Researcher: The target is a plasmid mobilization protein from Eubacteriales, possibly just one domain.

Target sequence: MAKRNKAKVIRFTDEEWEHLNQEAMKAGVSKERFVRDAVAGIELTSKPPEELAALIKELNAIGNNINQIARIANSKHEITQQELTVVECLVKQIWEKVLEL

Starting minibinder: MSKEEKEKKKEKVKEIKERFLKFRKENFFAMLKKIEEKKEIAKKSNSKNSKEQIKLLEELEKKAIDIDEASIDIVIQYIKQVLKQ

Predicted starting complex, target first:
């Protein structure tokens, strides 16, 4: 069993305290258990803006590849099965990258 | 066109439709849900970066939707081509 040897005094407003009491009661756990579980599960921020911008740049590159395939297909008046497969793979790459957020 | 050839084309089109729709249903909507969750996290943080994060997530969502639409158009064009041949 891991030792709990760190302590900090945290002060709450009356409203914050009553909310904690209600949520812990609804969950059927102690207030301490509720706080520890909430901290373990909380995402405090979304991705940094620079990571989001980089992902947008990747999507732009993939989108340009799809548009290039469409332009070539229009020029020759044909979409081949191979080109359709490439488009499907590129779309999959986009979804996989976005789902990694 | 022979009956056999017509039935082969119909089955090929059905396969393409089912594969693409299943893939899109399982992945595109999960992606949209993920982006919405990340926007809600940014709104709750109410940090200095929150407005920029939300703006970029909205841009990401728009680009993902635009790409989805482009891929649908290509698949539809391919299906029309198969049925015409």
């Amino acid at each position: 069993m891991a030792k709990r040897n760190k302590a900090k005094v945290i002060r709450f407003t009356d409203e914050e305290w009553e909310h904690l009491n209600q949520e812990a009661m609804k969950a059927g756990v102690s207030k301490e258990r509720f706080v520890r579980d909430a901290v373990a599960g909380i995402e405090l921020t979304s991705k940094p803006p620079e990571e989001l911008a980089a992902l947008i740049k990747e999507l732009n590159a993939i989108g340009n590849n799809i548009n290039q395939i469409a332009r070539i297909a229009n020029s020759k008046h044909e979409i081949t099965q191979q080109e359709l497969t490439v488009v499907e793979c590129l779309v999959k790459q986009i979804w996989e990258k976005v789902l990694e957020l | 066109m022979s009956k056999e050839e017509k039935e082969k084309k119909k089955e090929k089109v059905k396969e393409i439709k089912e594969r693409f729709l299943k893939f899109r249903k399982e992945n595109f909507f999960a992606m949209l849900k993920k982006i919405e969750e990340k926007k809600e996290i940014a709104k709750k943080s109410n940090s200095k970066n929150s407005k920029e994060q939300i703006k970029l997530l909205e841009e990401l969502e728009k680009k993902a939707i635009d790409i989805d639409e482009a891929s649908i158009d290509i698949v539809i064009q391919y299906i029309k081509q198969v049925l015409k041949q």

How does the binder sit?

Modeller: All structures here are predicted, and the binding changes are computed from them rather than measured. The binder uses two helices. On helix 2, L56, L57 and L60 cover target L52, L55, I56 and L59, while I74 and Y78 meet target I79. On helix 1, M31 rests against target W95 and V98, and R19 forms a salt bridge with target E88.

Researcher: What does the binder substitution I67H do?

Modeller: I67, on helix 2, touches target G63 and I94. With histidine the modelled interface improves, and this variant becomes the baseline. H67 keeps both contacts and hydrogen-bonds to the backbone of target L59, a polar interaction that isoleucine cannot offer and that may help.

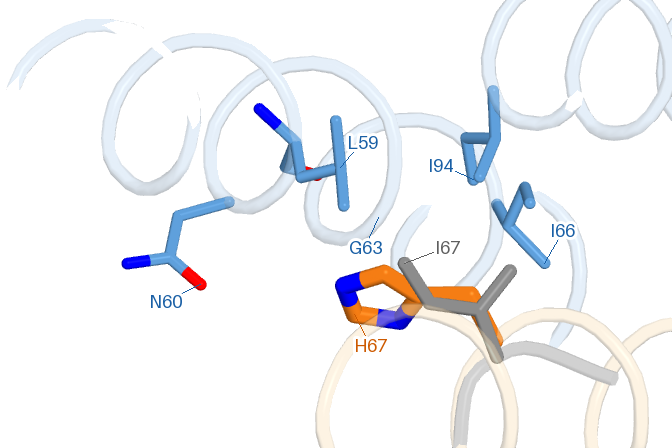
I67H near target L59, G63 and I94, with the old side chain gray, the new one orange and target residues blue. In every panel, a dashed line is a polar contact in that particular model; the description keeps to bonds found in a majority of the models.

Researcher: And S71L, one turn along?

Modeller: S71 lies against target V91. Leucine is disfavored by the calculation, so serine stays. L71 still meets V91, but binder V75 loses target L84, suggesting that the bulk disturbs nearby packing.

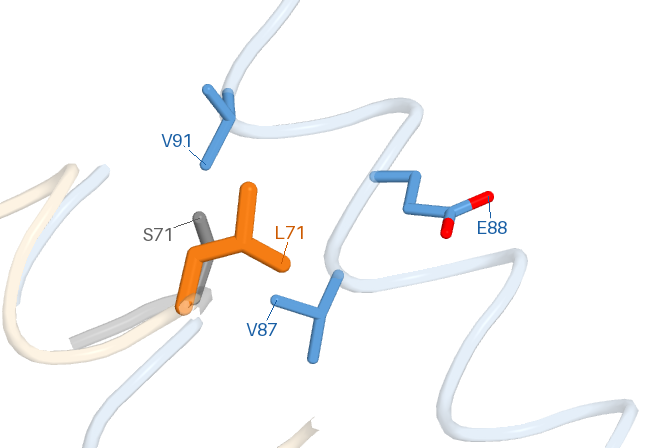
S71L beside target V87, E88 and V91.

Researcher: What about M31L, A70F and Q77M together?

Modeller: M31 contacts target W95 and V98, A70 grazes target I66 and N67, and Q77 meets target I79. The combination is predicted to be severely damaging and is dropped. The binder cannot be placed reliably, and no single substitution can be blamed.

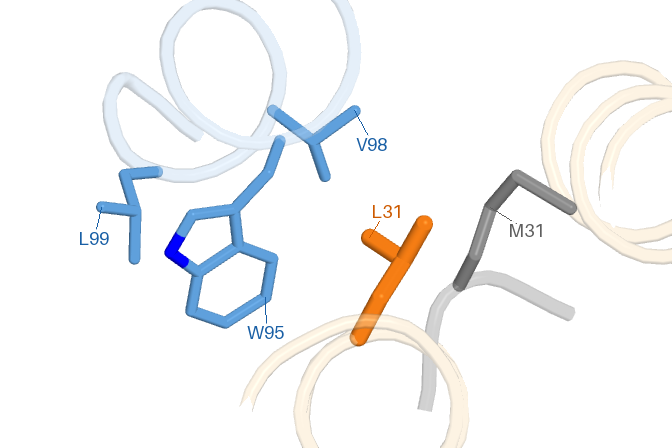
M31L with target W95, V98 and L99.

Researcher: How do K34L, N49Q and I74R fare?

Modeller: K34 touches target L99 and L101, N49 target P49, and I74 target A70, I79 and V87. Predicted binding is greatly reduced, so the baseline stands. No dependable pose emerges. Arginine's charge in a nonpolar patch is a plausible cause, though it is not isolated.

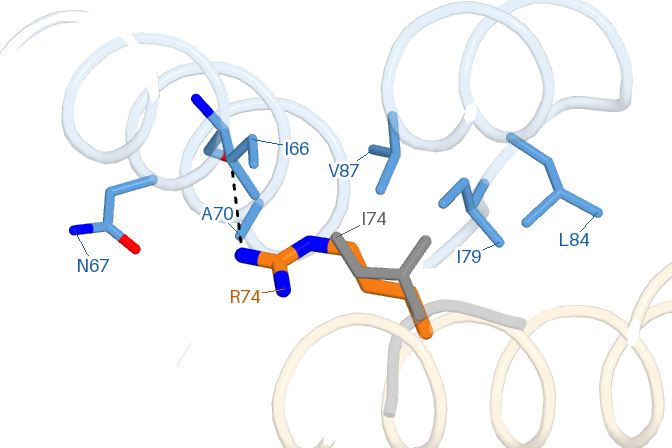
I74R among target A70, I79 and V87.

Researcher: And I74L alone, at that same patch?

Modeller: It is predicted to be tolerated, without gain, so I74 remains. Leucine reaches the same three target residues, suggesting that either aliphatic shape fits.

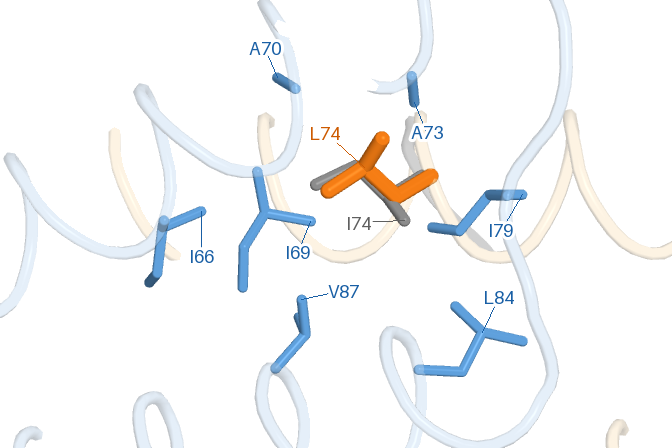
I74L among target A70, I79 and V87.

Researcher: What happens with F23E on helix 1?

Modeller: In the baseline, F23 leans on target W95. The variant is predicted to bind more tightly and is carried forward. E23 keeps that contact and adds a salt bridge to target K92, while binder D68 gains a hydrogen bond to target W95. A long polar side chain may suit this spot better than a ring.

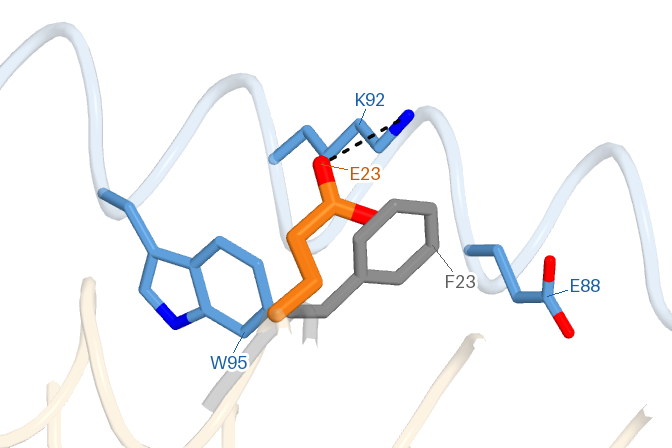
F23E near target E88, K92 and W95.

Researcher: What of I35V, E52D and Q53N, which each shorten a side chain?

Modeller: I35 touches target V98 and E52 target P49, while Q53 hydrogen-bonds to the target backbone at S46 and K47. Predicted binding is essentially unchanged, and none is kept. V35 and D52 make only faint contact, and N53 retains the K47 bond. New packing by binder F20 and L60 may compensate.

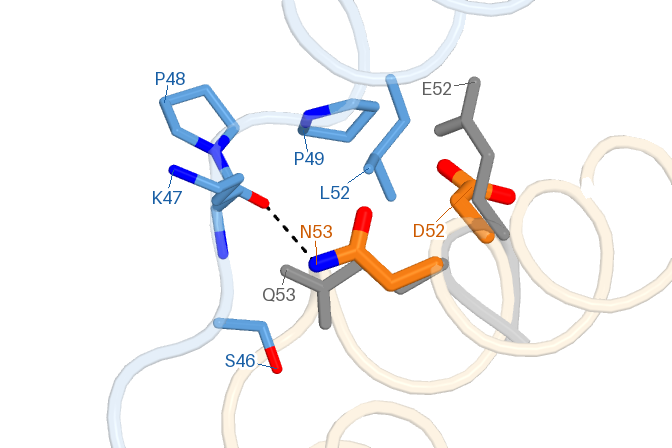
Q53N and E52D beside target S46, K47, P49 and L52.

Researcher: How about A42L?

Modeller: A42, on helix 1, only brushes target S46. The modelled interface deteriorates, so alanine stays. Leucine scarcely reaches target T45, and contacts shift elsewhere, with binder K38 losing its salt bridge to target E43. The rearrangement may cost more than it adds.

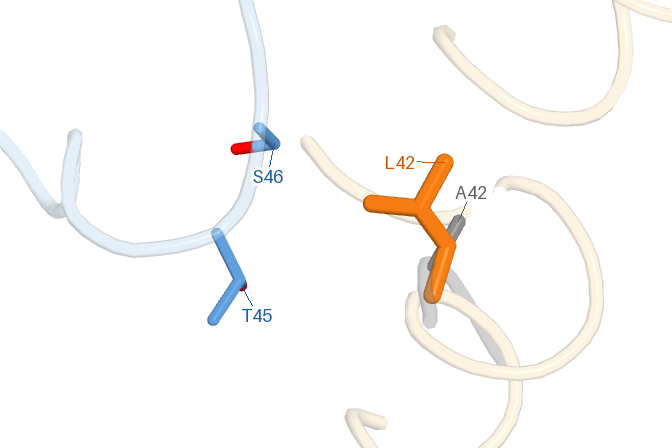
A42L near target T45 and S46, with the old binder laid onto the new pose.

Researcher: And E52F?

Modeller: E52 sits against target P49. This variant is predicted to bind more weakly and is set aside. The ring finds no additional partner, while the binder's K38 salt bridge and its Q53 bond to target S46 disappear, which may explain the decline.

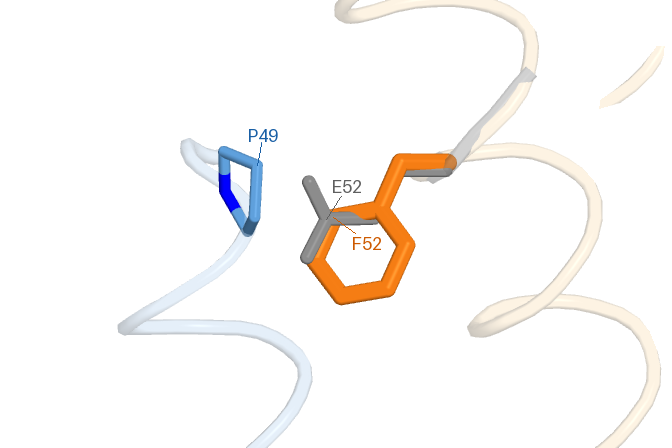
E52F beside target P49, with the old binder laid onto the new pose.

Researcher: What does reversing a charge with E23K do?

Modeller: E23 pairs with target K92 and touches target W95. Predicted binding is about the same, and glutamate stays. Lysine keeps the W95 contact despite the like charge nearby, so the salt bridge probably does not explain the earlier gain. Replacing phenylalanine with a flexible polar residue may matter more.

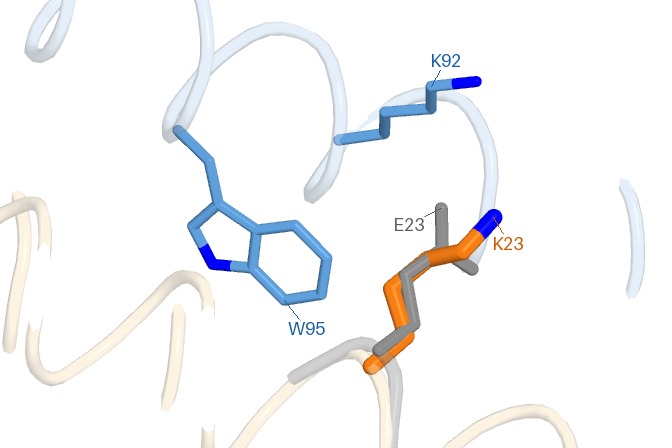
E23K with target K92 and W95.

Researcher: What about F28L, M31A and A64L together?

Modeller: F28 has no consistent target contact, M31 covers target W95 and V98, and A64 grazes target L59, I94 and V98. The set is predicted to be advantageous and becomes the baseline. L28 brushes target W95, A31 meets target V98 and L99, and L64 also reaches V98. Binder H67 gains a hydrogen bond to target N60. Moving bulk from helix 1 to helix 2 may improve the fit, but the contributions cannot be separated.

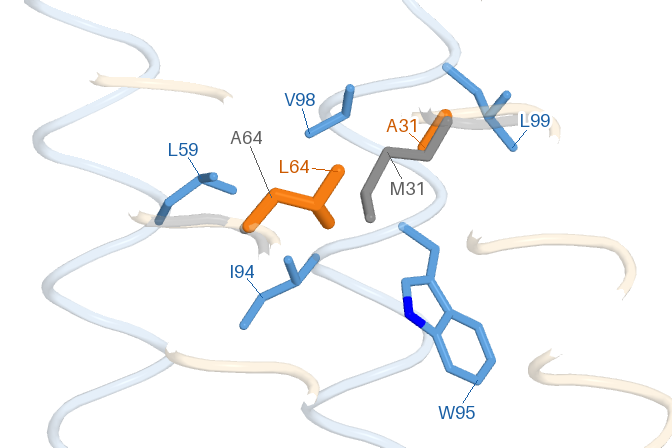
M31A and A64L around target W95, V98 and L99.

Researcher: And E23D, K39L and L60G?

Modeller: E23 engages target K92 and W95, K39 skims target S46, and L60 nestles among target L55, I56, L59 and L101. Predicted binding is reduced, so the baseline holds. D23 and G60 hardly reach the target, and L39 has no stable partner. Losing leucine's hydrophobic packing is a likely cause, though the other substitutions may contribute.

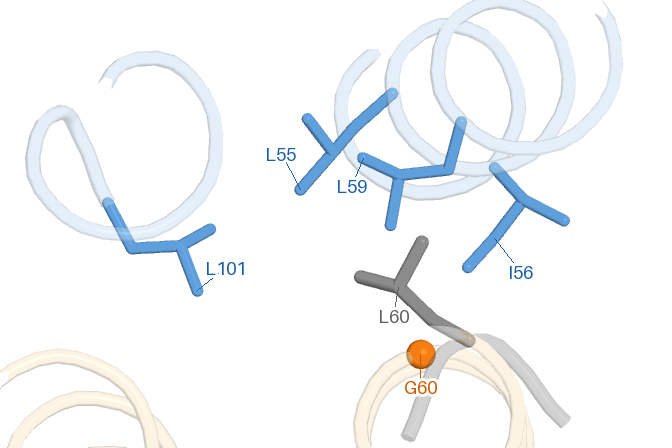
L60G among target L55, I56, L59 and L101.

Researcher: How does R19H fare?

Modeller: R19 makes the salt bridge to target E88. Histidine is predicted to be tolerated but is not adopted. It makes no lasting target contact, yet binder K12 now pairs with E88, perhaps covering the loss.

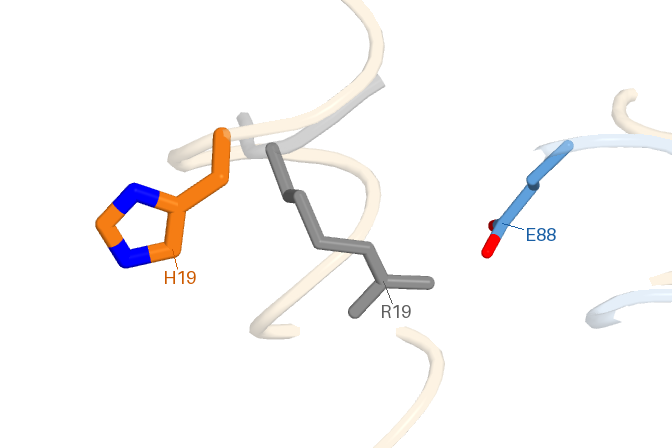
R19H near target E88.

Researcher: What happens with K34M, K38L and Q77F?

Modeller: K34 hydrogen-bonds to the backbone of target L99, K38 pairs with target E43, and Q77 touches target I79. The variant is strongly disfavored by the calculation and is discarded. There is no trustworthy pose to inspect. Removing the lysines' polar interactions may matter, as may the new ring.

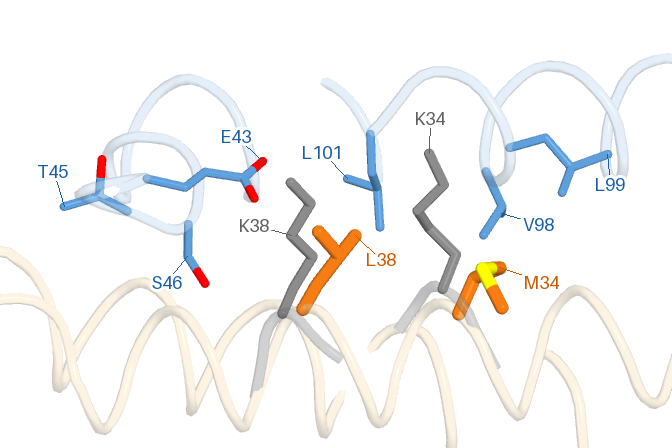
K34M and K38L near target E43, L99 and L101, with the variant laid onto the earlier design's pose.

Researcher: And K63V on helix 2?

Modeller: K63 rests on target N60. Predicted binding is effectively unchanged, so lysine remains. Valine touches target L59 and N60, while binder H67 loses its packing and hydrogen bond with L59. These shifts may offset each other.

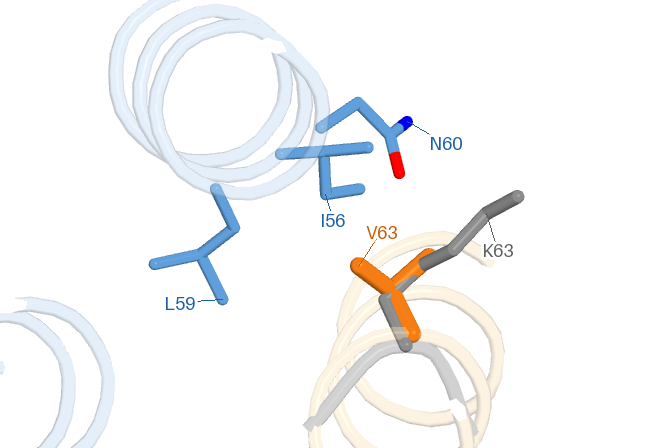
K63V beside target I56, L59 and N60.

Researcher: What does A70M do?

Modeller: A70 lightly touches target I66 and N67. Methionine is predicted to be damaging and is not kept. It lies against target G63, I66 and N67, but binder H67 loses its bond to target N60, and binder F20 and E23 lose some packing. Added bulk may gain local contact at the expense of the wider fit.

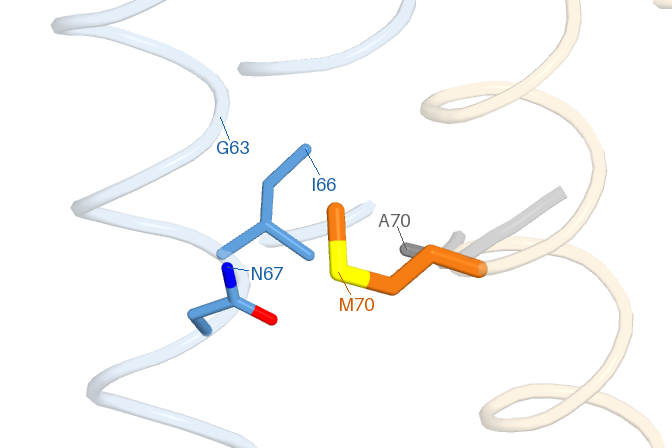
A70M with target G63, I66 and N67.

Researcher: Which design is best overall?

Modeller: The one carrying F23E, F28L, M31A, A64L and I67H. Its predicted binding is greatly improved over the start, and its interface is modelled with confidence.

Final sequence: MSKEEKEKKKEKVKEIKERFLKERKENLFAALKKIEEKKEIAKKSNSKNSKEQIKLLEELEKKLIDHDEASIDIVIQYIKQVLKQ

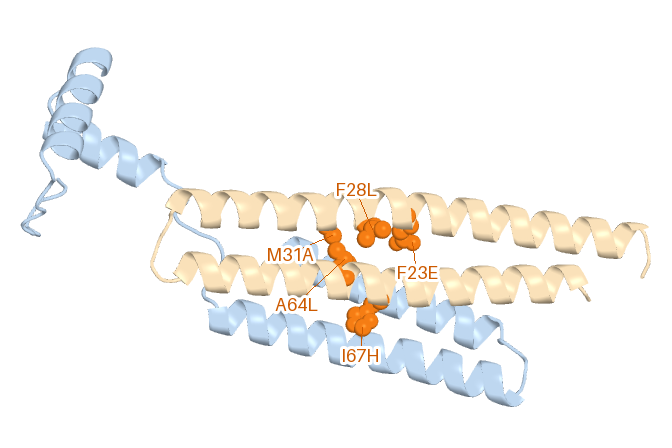
The final complex, with the target pale blue, the binder pale orange and side chains that differ from the start as orange spheres.

Researcher: What does this target want from a binder?

Modeller: The predictions favor a hydrophobic face on helix 2, with L56, L57 and L60 against the target's L52 to L59 stretch, and isoleucine or leucine at 74 against target I79 and V87. Within that face they prefer histidine at 67, where it can hydrogen-bond. Near target W95, binder position 23 suits a long polar residue of either charge. Around target V98, a small residue at 31 and leucine at 64 are favored as a set with L28.

They also favor keeping binder positions 42, 70 and 71 small and avoiding phenylalanine at 52. More tentatively, since the evidence comes from combined substitutions, they support retaining binder K34, K38 and Q77 and avoiding glycine at 60 or arginine at 74.